Researcher: The target is a class I SAM-dependent methyltransferase from the Patescibacteria group, and the binder is a small helical protein.
Target sequence: MGKEAIYYLTPEEQQSIEGWVEDILPLVERHPELGTVDLAVEGGVGTGITMPHIARCLFPNALYIGMDIAKSLMRINPRQRGTIDEELLRKAQAASEHPSLTMQGAMIYGNCFDNGLIRDIMKKSGTQTPILMSYYALNALLDRKMNPWDRKDASDMTTIDTMVAPDSPYKAQLHIGTDWDDNEETSVSSQYYYLEEAAKNAGCTTERLDSGLLILGPSR
Starting binder sequence: MSIEEKIEELIELHEEAIEIKEEMENTAKLIAKYLKKLKESDEADPTSEEEIEKLAKDKKRLPRRKVFLKEQILRPKLRVDSVLDELEEILK

Here is the predicted structure of the unmutated complex.
């Protein structure tokens, strides 16, 4: 049984969070349907420091859950793969209500594109309107090698197909981090264009910000 | 657990320590790159509308990326803690 860690934000982190919220909140406010968001899932959460605070500001009524398959998070119980237990749900709920989120307090070892996992979380937490979020992690989410389930014989179906599929549980998606026109990270910035095109072809409303993409859908 | 299984686990922990070192080195290089870009951005004296717009973008995006990268350096720390926990388990 490990100790829960409390991570106190540095002034630089506080300034970064405030800047992201300032850029994003008007976008969210233009779409009143986002006011019903009650579950915020961050894919590729990594250390889980900055985005939980952004999510709390943007979606104050939402439970936040970070998801990752990175080995560096495996101080947590590996039996949570592909599922959530009551202890992790309690930690996620406590972290969502606490002004100082812990680095590990709201994280699950899991695949944010496992629709069964997300629906199970929704059922157990009583939530209905999930948003998928990412923070400098879109390239990792879209890379087949980074597929959280690491199935060597898995189909060639792209993660984008899953993200825009009508059976996705997510009502919206918000991806932030790299700029659309970052010349030094063109392979990363190009992922915005691929995802945006797929979302539009699936009938979703999309909106850009300089360092992000909002998608309304695919779930209705 | 057999002695052979303990030796295999120790070898795996050694290989993970090498990977942690490589991750730390790569992250440190990226941090240094963005610190250099921040210094260049702070010292810039743009004269065209294009240069002014690029500088405004850089003054916003570079500090944000720096914050993200500094948070990523915590990943090696978590991996070291995991390695130490596994080592303690082997030695019990």
């Amino acid at each position: 049984m490990g100790k829960e860690a409390i991570y106190y934000l540095t002034p630089e982190e506080q300034q970064s969070i405030e800047g992201w919220v300032e850029d994003i909140l008007p976008l969210v406010e233009r779409h009143p349907e986002l006011g019903t968001v009650d579950l915020a899932v961050e894919g590729g959460v990594g250390t889980g420091i900055t985005m939980p605070h952004i999510a709390r500001c943007l979606f104050p009524n939402a439970l936040y859950i970070g998801m990752d398959i990175a080995k560096s998070l495996m101080r947590i119980n590996p039996r949570q793969r592909g599922t959530i237990d009551e202890e992790l749900l309690r930690k996620a709920q406590a972290a969502s209500e606490h002004p100082s989120l812990t680095m590990q307090g709201a994280m699950i070892y899991g695949n944010c594109f496992d629709n069964g996992l997300i629906r199970d979380i929704m059922k157990k937490s009583g939530t209905q309107t999930p948003i998928l979020m990412s923070y400098y992690a879109l390239n990792a989410l879209l890379d087949r090698k980074m597929n959280p389930w690491d199935r060597k014989d898995a189909s060639d179906m792209t993660t984008i197909d899953t993200m825009v599929a009508p059976d996705s549980p997510y009502k919206a998606q918000l991806h932030i981090g790299t700029d659309w026109d970052d010349n030094e990270e063109t392979s990363v910035s190009s992922q915005y264009y691929y995802l945006e095109e797929a979302a539009k072809n699936a009938g979703c409303t999309t909106e850009r910000l300089d360092s992000g993409l909002l998608i309304l859908g695919p779930s209705r | 657990m057999s002695i052979e299984e303990k030796i295999e686990e120790l070898i795996e922990l050694h290989e993970e320590a090498i990977e942690i070192k490589e991750e730390m080195e790569n992250t440190a290089k990226l941090i240094a790159k963005y610190l250099k870009k921040l210094k260049e951005s702070d010292e810039a004296d743009p004269t065209s509308e294009e240069e002014i717009e690029k500088l405004a973008k850089d003054k916003k995006r570079l500090p944000r990326r720096k914050v993200f990268l500094k948070e990523q350096i915590l990943r090696p720390k978590l991996r070291v803690d995991s390695v130490l926990d596994e080592l303690e388990e082997i030695l019990k």

Modeller: Every structure and every change in binding discussed here comes from a structure prediction model's view of the interface, and nothing has been measured in a lab.

Researcher: The first parent sequence is the starting design. Tell me whether E86A, on the binder's helix 2, affects how the binder binds the target.

Modeller: It seems to: predicted binding improves, so E86A is carried forward into a new parent sequence. The contacts don't really explain why. Glu86 has no steady contact with the target, and neither does Ala86. The changes appear elsewhere: the binder's Glu16 now hydrogen-bonds to the target's Ser72, while Lys37 and Arg61 each lose a salt bridge. Any benefit from removing a negative charge here is indirect at best.

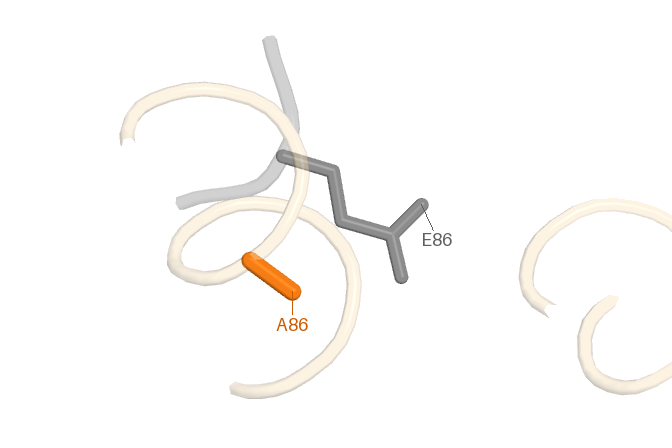
E86A on the binder, with the old side chain in gray and the new one in orange; target residues are blue in these close-ups, but none is close enough to be drawn here. The close-ups each come from a single predicted structure, whose polar contacts are dashed; the text goes by what most predictions agree on, which may be fewer bonds.

Researcher: Does L30K, on helix 1, strengthen the binding of the binder to the target?

Modeller: No, predicted binding stays about the same, and the parent sequence is unchanged. Leu30 makes no steady contact with the target, and Lys30 doesn't either. Exchanging an oily side chain for a charged one probably matters little where neither reaches a partner.

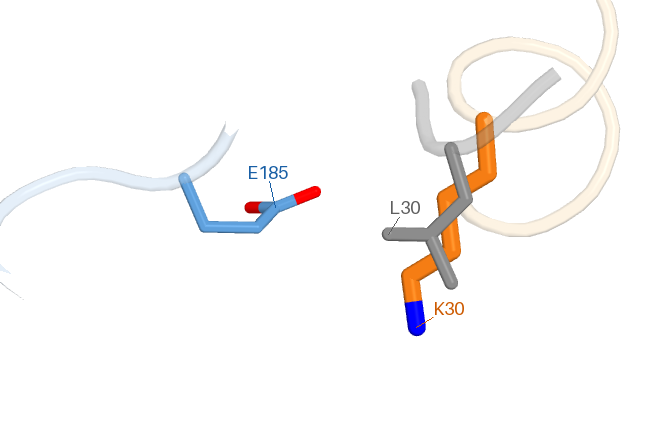
L30K on the binder, with the target's Glu185 nearby.

Researcher: Next come four mutations together, all on helix 2: K57I, V67Y, L78M and R79Q. True or false: this set makes the binder a weaker binder of the target.

Modeller: True, it becomes much weaker in the prediction, and the parent sequence stays. Lys57 had a salt bridge with the target's Asp210, and Ile57 has no steady contact. Val67 sat against Glu12, Glu13 and Ser16 of the target; the bulkier Tyr67 leaves Glu12 and leans on Ile49 instead. Met78 touches Thr47 and Leu73 a little more firmly than Leu78 did, and Gln79 keeps Arg79's contacts with Ser72 and Leu73. Glu16 also loses its hold on Ser72. Losing the charge pair at 57 may contribute, but the round can't divide the blame among four mutations.

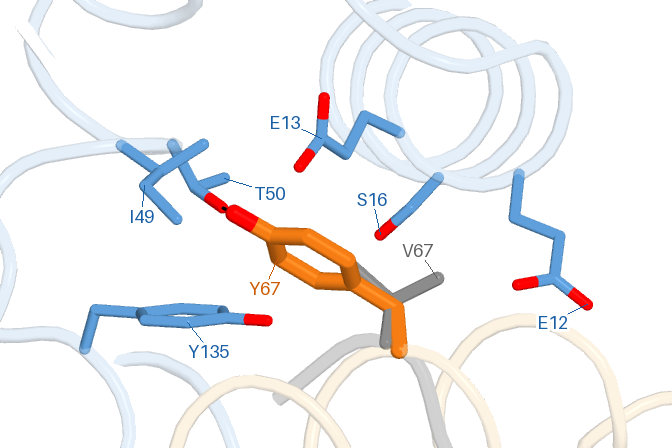
V67Y on the binder, facing the target's Glu12, Glu13, Ser16, Ile49, Thr50 and Tyr135.

Researcher: Position 67 again, this time alone. Tell me whether V67A affects how the binder binds the target.

Modeller: It seems to: predicted binding weakens, and Val67 stays in the parent sequence. Val67 rests against the target's Glu12, Glu13 and Ser16, whereas Ala67 only grazes Glu12 and Ser16. The likely reason is size: alanine is too small to fill the space valine occupies. A salt bridge from the binder's Lys36 to Glu184 disappears as well.

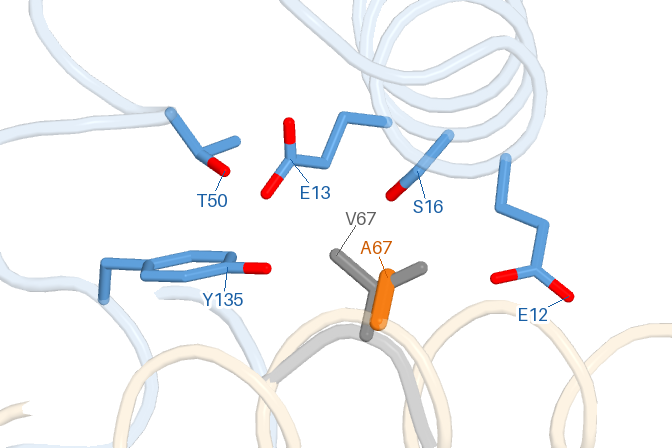
V67A on the binder, beside the target's Glu12, Glu13, Ser16, Thr50 and Tyr135.

Researcher: Back to helix 1. Does E16Q strengthen the binding of the binder to the target?

Modeller: No, binding is predicted to get weaker, so Glu16 remains. In the parent sequence Glu16 hydrogen-bonds to both the side chain and the backbone of the target's Ser72. Gln16 has no steady contact, even though it is nearly the same size and still polar. What it lacks is the negative charge, which probably suits a spot next to the target's Lys71. Several salt bridges from other binder residues also rearrange, some lost and some gained.

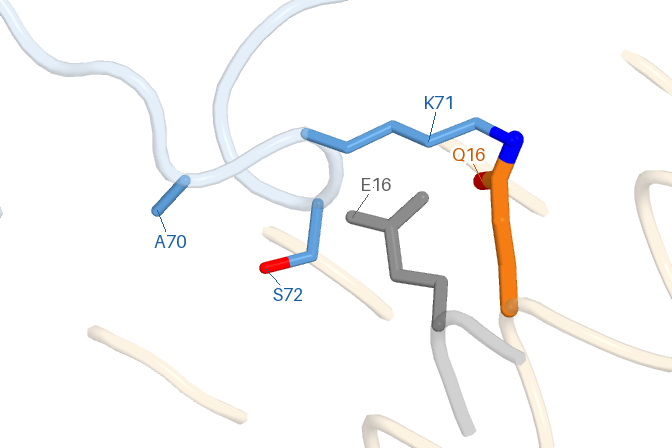
E16Q on the binder, near the target's Ala70, Lys71 and Ser72.

Researcher: Now four at once: K36L on helix 1, with R75Y, R79Q and D81S on helix 2. True or false: they make the binder a weaker binder of the target.

Modeller: False; predicted binding barely shifts, and the parent sequence stands. Leu36 gives up a salt bridge with the target's Glu184. The binder's Arg75 paired with Asp68 and lay on Leu73, while Tyr75 moves onto Gly46 and Thr47. Gln79 still hydrogen-bonds to Ser72, and Ser81 just reaches Met1. Glu16 loses its Ser72 contacts, but Glu9 and Glu15 form new salt bridges with the target's Arg75 and Lys71. New contacts may be offsetting lost ones, so no single mutation here can be called neutral.

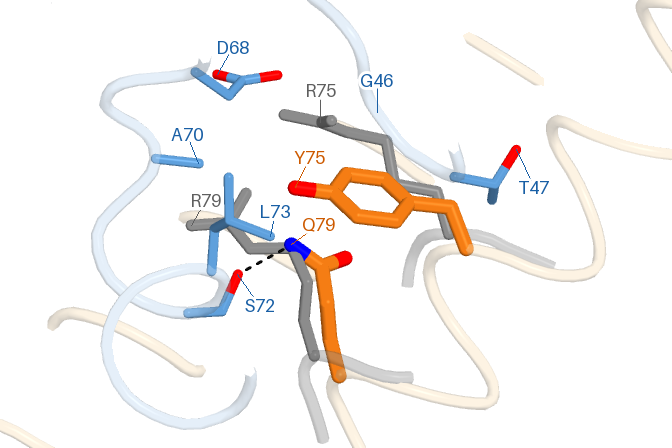
R75Y and R79Q on the binder, near the target's Gly46, Thr47, Asp68, Ala70, Ser72 and Leu73.

Researcher: Tell me whether R79M alone, on helix 2, affects how the binder binds the target.

Modeller: It doesn't appear to; the prediction is about level, and Arg79 stays. Arg79 hydrogen-bonds to the target's Ser72 and touches Leu73. Met79 keeps only the contact with Ser72. An uncharged, flexible side chain seems to be enough here, perhaps because Arg79 has no acidic partner on the target to lose.

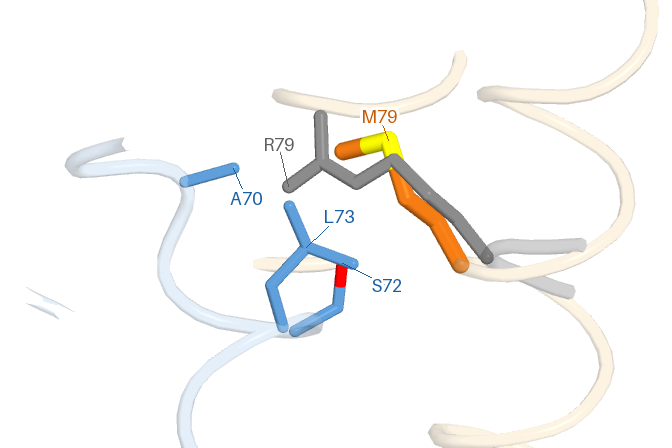
R79M on the binder, by the target's Ala70, Ser72 and Leu73.

Researcher: Position 16 once more. Does E16D strengthen the binding of the binder to the target?

Modeller: No, it is predicted to stay about the same, and Glu16 is kept. The shorter Asp16 drops the hydrogen bonds to Ser72 and only skims Lys71 and Ser72. Glutamine also lost the Ser72 contacts, yet it was predicted to be weaker. The difference fits the idea that negative charge near Lys71 counts for more than those particular hydrogen bonds.

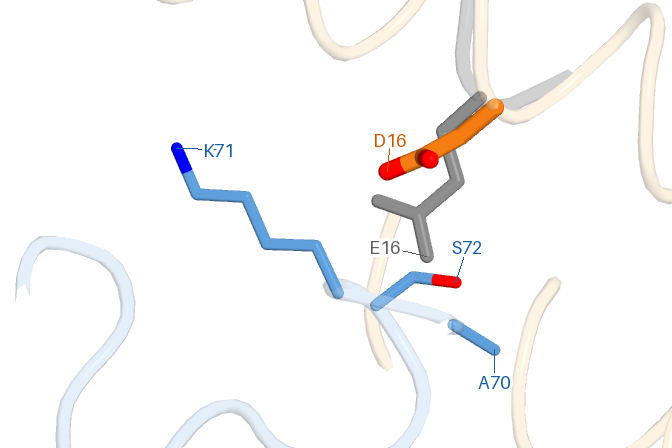
E16D on the binder, near the target's Ala70, Lys71 and Ser72.

Researcher: True or false: R64D, on helix 2, makes the binder a weaker binder of the target.

Modeller: True, it becomes weaker by prediction, so Arg64 stays. Arg64 forms a salt bridge with the target's Asp23, hydrogen-bonds to the backbone of Gly19 and lies against Trp20. Asp64 keeps the Trp20 contact and gains a hydrogen bond to Ser16, but the pairing with Asp23 is gone. Putting an acid where a base faced Asp23 probably turns attraction into repulsion. Lys37 and Arg61 lose salt bridges too.

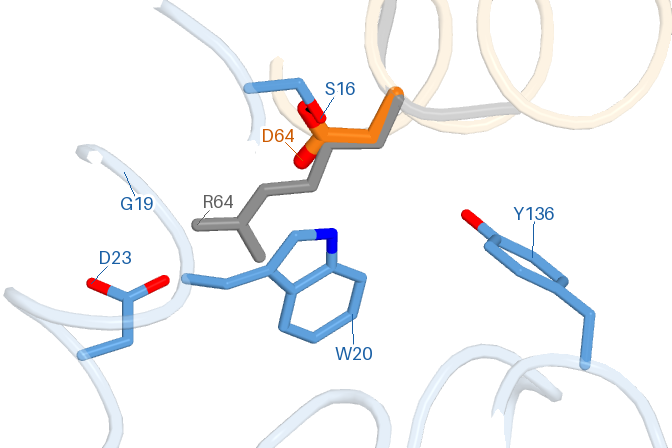
R64D on the binder, with the target's Ser16, Gly19, Trp20, Asp23 and Tyr136.

Researcher: Four more on helix 2: R61V, R65K, E71R and V83L. Tell me whether they affect how the binder binds the target.

Modeller: They don't appear to; predicted binding is about the same, and the parent sequence doesn't change. The binder does settle in a shifted position, however. Val61 loses Arg61's salt bridges with Asp179, Asp181 and Asp210. Lys65 gives up a salt bridge with Asp179 and rests on Tyr136. Glu71 sat close to the target's Glu13, an unfavorable pairing of like charges, and Arg71 forms a salt bridge with that residue instead. Leu83, like Val83, makes only slight contact. The gain at 71 may balance the losses at 61, but the shift makes that tentative.

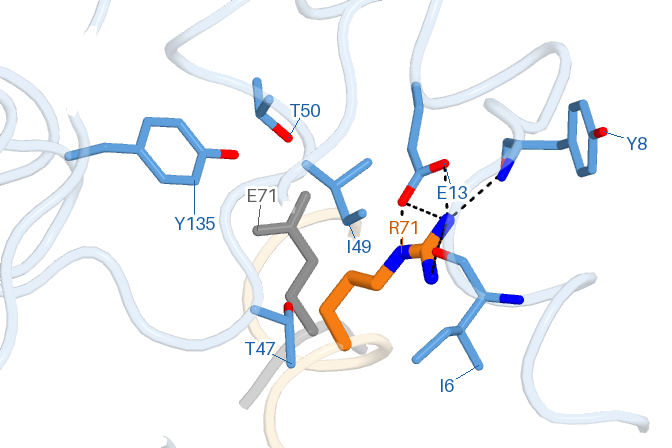
E71R on the binder, among the target's Ile6, Tyr8, Glu13, Thr47, Ile49, Thr50 and Tyr135.

Researcher: Next, E12N on helix 1 with R64L, E71L and L78A on helix 2. Does this set strengthen the binding of the binder to the target?

Modeller: No, binding is predicted to get much weaker, and the parent sequence stays. The model no longer places the binder reliably, so the new contacts can't be read. In the parent sequence, Arg64 holds Asp23, Glu71 hydrogen-bonds to Thr50, and Glu12 and Leu78 make only light contact. Leucine can't form a salt bridge with Asp23, which may be part of the problem, but nothing here separates the four.

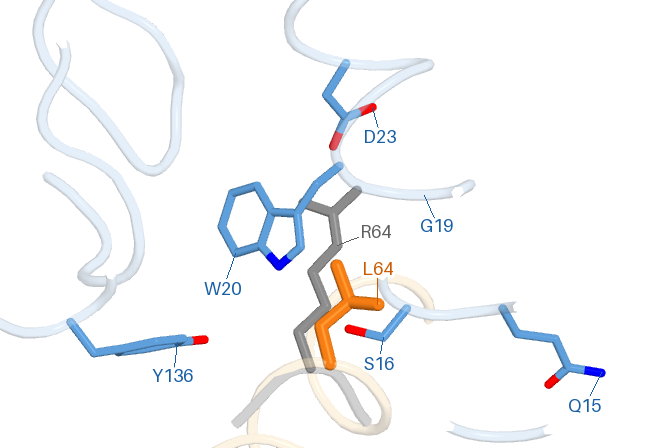
R64L on the binder, beside the target's Gln15, Ser16, Gly19, Trp20, Asp23 and Tyr136.

Researcher: Another four on helix 2: R65F, F68Y, E71Q and R75L. True or false: they make the binder a weaker binder of the target.

Modeller: False, it becomes a stronger binder in the prediction, and all four mutations enter the new parent sequence. Phe65 replaces a salt bridge to Asp179 with contact against the target's Tyr136 and Trp180. Tyr68 stays on Tyr135 and Tyr136, as Phe68 did. Gln71 keeps its place by Ile49 and Thr50 and now hydrogen-bonds to Glu13, where Glu71 had brought a like charge. Leu75 gives up Asp68 but spreads over Gly46, Thr47 and Leu73. Better-matched neighbors, aromatic on aromatic and neutral beside acid, are a plausible reason, though the credit belongs to the group.

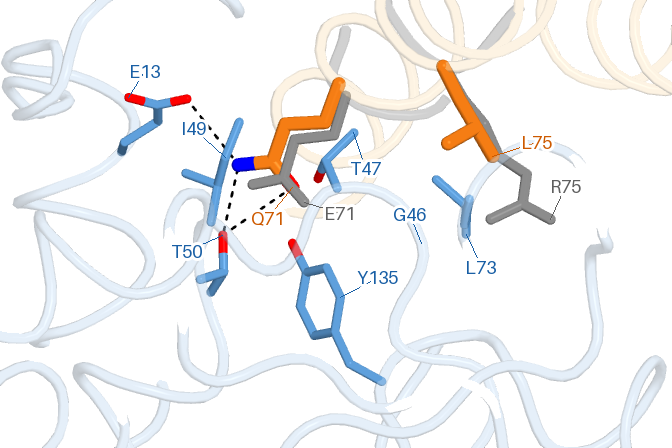
E71Q and R75L on the binder, with the target's Glu13, Gly46, Thr47, Ile49, Thr50, Leu73 and Tyr135.

Researcher: With that parent sequence, tell me whether E12Q, on helix 1, affects how the binder binds the target.

Modeller: It doesn't appear to; the prediction is about the same, and Glu12 stays. Glu12 has a salt bridge with the target's Lys71. Gln12 loses the charge but still lies against Lys71. Glu16 also sits by Lys71, which may make the charge at 12 less critical.

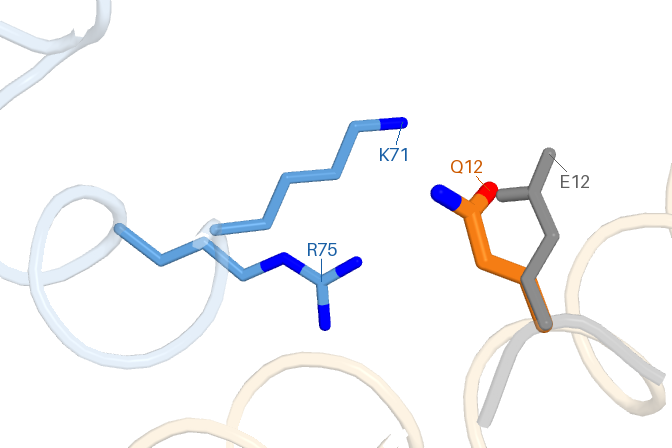
E12Q on the binder, near the target's Lys71 and Arg75.

Researcher: Now E16T on helix 1, with D58I, Y68I and L75Y on helix 2. Does this set strengthen the binding of the binder to the target?

Modeller: No, binding is predicted to get much weaker, and the parent sequence holds. Thr16 still touches Ser72 but loses the hydrogen bonds there, the contact with Lys71 and a salt bridge with the target's Arg75. Ile58 leaves Trp180. Ile68 remains on Tyr135 and Tyr136 without an aromatic ring, and Tyr75 stays on Gly46 and Thr47 but leaves Leu73. Loss of the acid at 16 is a reasonable suspect, given the glutamine result, but its share can't be isolated.

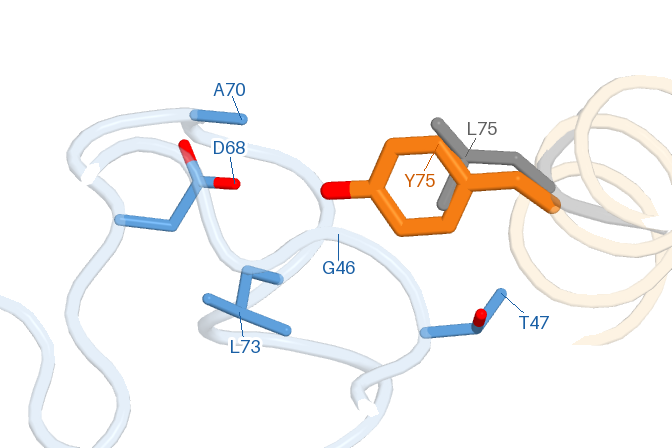
L75Y on the binder, facing the target's Gly46, Thr47, Asp68, Ala70 and Leu73.

Researcher: E12A on helix 1 comes with R61K, L75W and R79V on helix 2. True or false: they make the binder a weaker binder of the target.

Modeller: False; predicted binding barely shifts, and the parent sequence is kept. Ala12 hardly meets Lys71. Lys61 stays on Trp180 but loses Thr178 and the salt bridge with Asp210. Trp75 keeps Thr47 and Leu73, and Val79 moves to the target's Arg75 and Ile76. Glu16 and Ser82 lose hydrogen bonds to Ser72, while Glu19 gains some to the backbone of Lys71 and Ser72. That exchange may be why the total hardly moves.

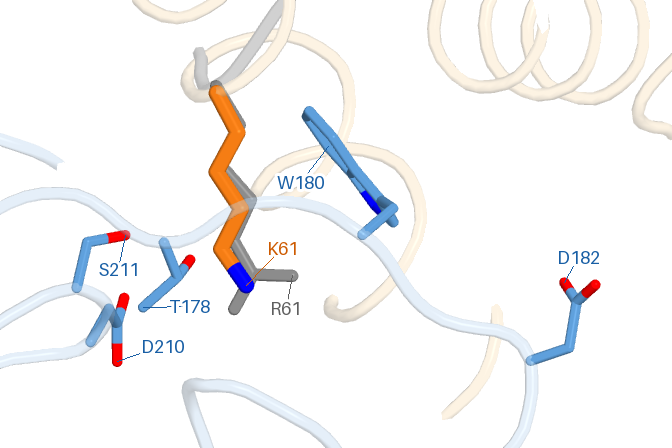
R61K on the binder, near the target's Thr178, Trp180, Asp182, Asp210 and Ser211.

Researcher: And E12Q and E19G on helix 1, with Q71R and S82T on helix 2: tell me whether they affect how the binder binds the target.

Modeller: They seem to: predicted binding weakens, and the parent sequence stays. Gln12 only brushes Lys71 and Pro78. Gly19 has no side chain to replace Glu19's salt bridge with the target's Arg144. Arg71 pairs with Glu13 and reaches Ile6 and Tyr8, but leaves Thr50. Thr82 still touches Ser72 without the hydrogen bond. E12Q alone made little difference, so the lost charge at 19 is one candidate, unproven because the mutations came together.

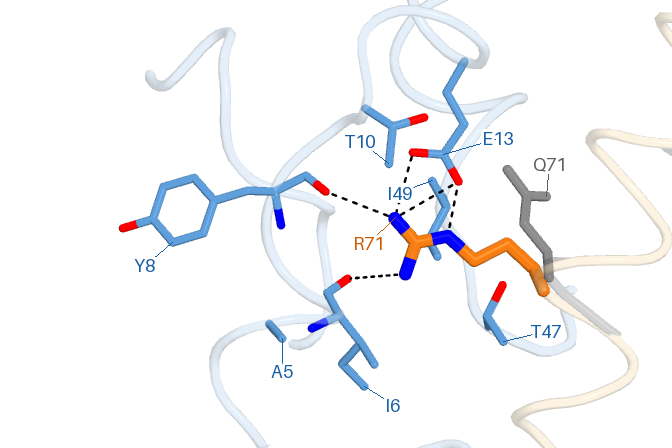
Q71R on the binder, among the target's Ala5, Ile6, Tyr8, Thr10, Glu13, Thr47 and Ile49.

Researcher: Which sequence comes out best overall?

Modeller: The parent sequence carrying E86A, R65F, F68Y, E71Q and R75L. It is predicted to bind far better than the starting design.
Final binder sequence: MSIEEKIEELIELHEEAIEIKEEMENTAKLIAKYLKKLKESDEADPTSEEEIEKLAKDKKRLPRFKVYLKQQILLPKLRVDSVLDALEEILK

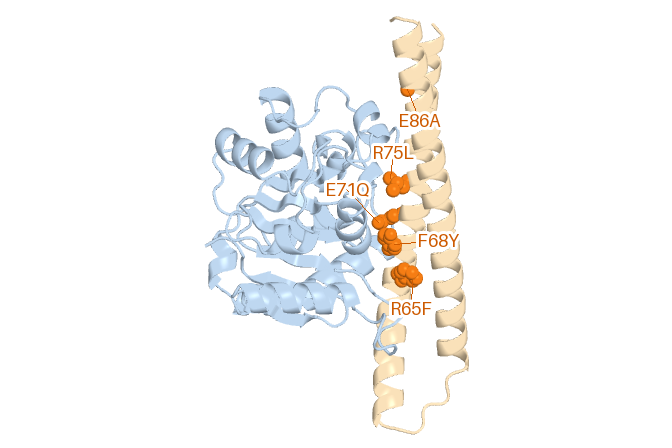
The whole final complex, with the target in pale blue, the binder in pale orange and the side chains that differ from the start as orange spheres.

Researcher: So what does this target want from a binder?

Modeller: The predictions favor matching each patch of the target with its own chemistry. On helix 2, position 64 wants a positive charge for Asp23: aspartate alone is predicted to be weaker, and leucine appears in a set that fails badly. Position 67 wants a medium-sized oily side chain against Glu12, Glu13 and Ser16. Alanine is too small, and tyrosine is doubtful, having been tried only in a poor group.

On helix 1, position 16 wants an acid near Lys71. Aspartate holds up and glutamine doesn't, while threonine was seen only in a failing set.

Phe65 on Tyr136 and Trp180, Tyr68 on Tyr135 and Tyr136, neutral Gln71 by Glu13, and oily Leu75 over Gly46, Thr47 and Leu73 are favored as a group. Their separate shares are unknown. Arginine at 71 gives mixed results in groups, as does tyrosine at 75, and tryptophan at 75 sits in a neutral set.

Some positions look forgiving: 30 accepts lysine, 12 accepts glutamine and 79 accepts methionine, each tested alone. Position 61 changes without a predicted penalty, but only in mixed sets. The things to avoid are an acid facing Asp23, a shrunken side chain at 67 and a lost negative charge at 16. E86A remains a predicted gain that the contacts don't explain, so it offers no general rule.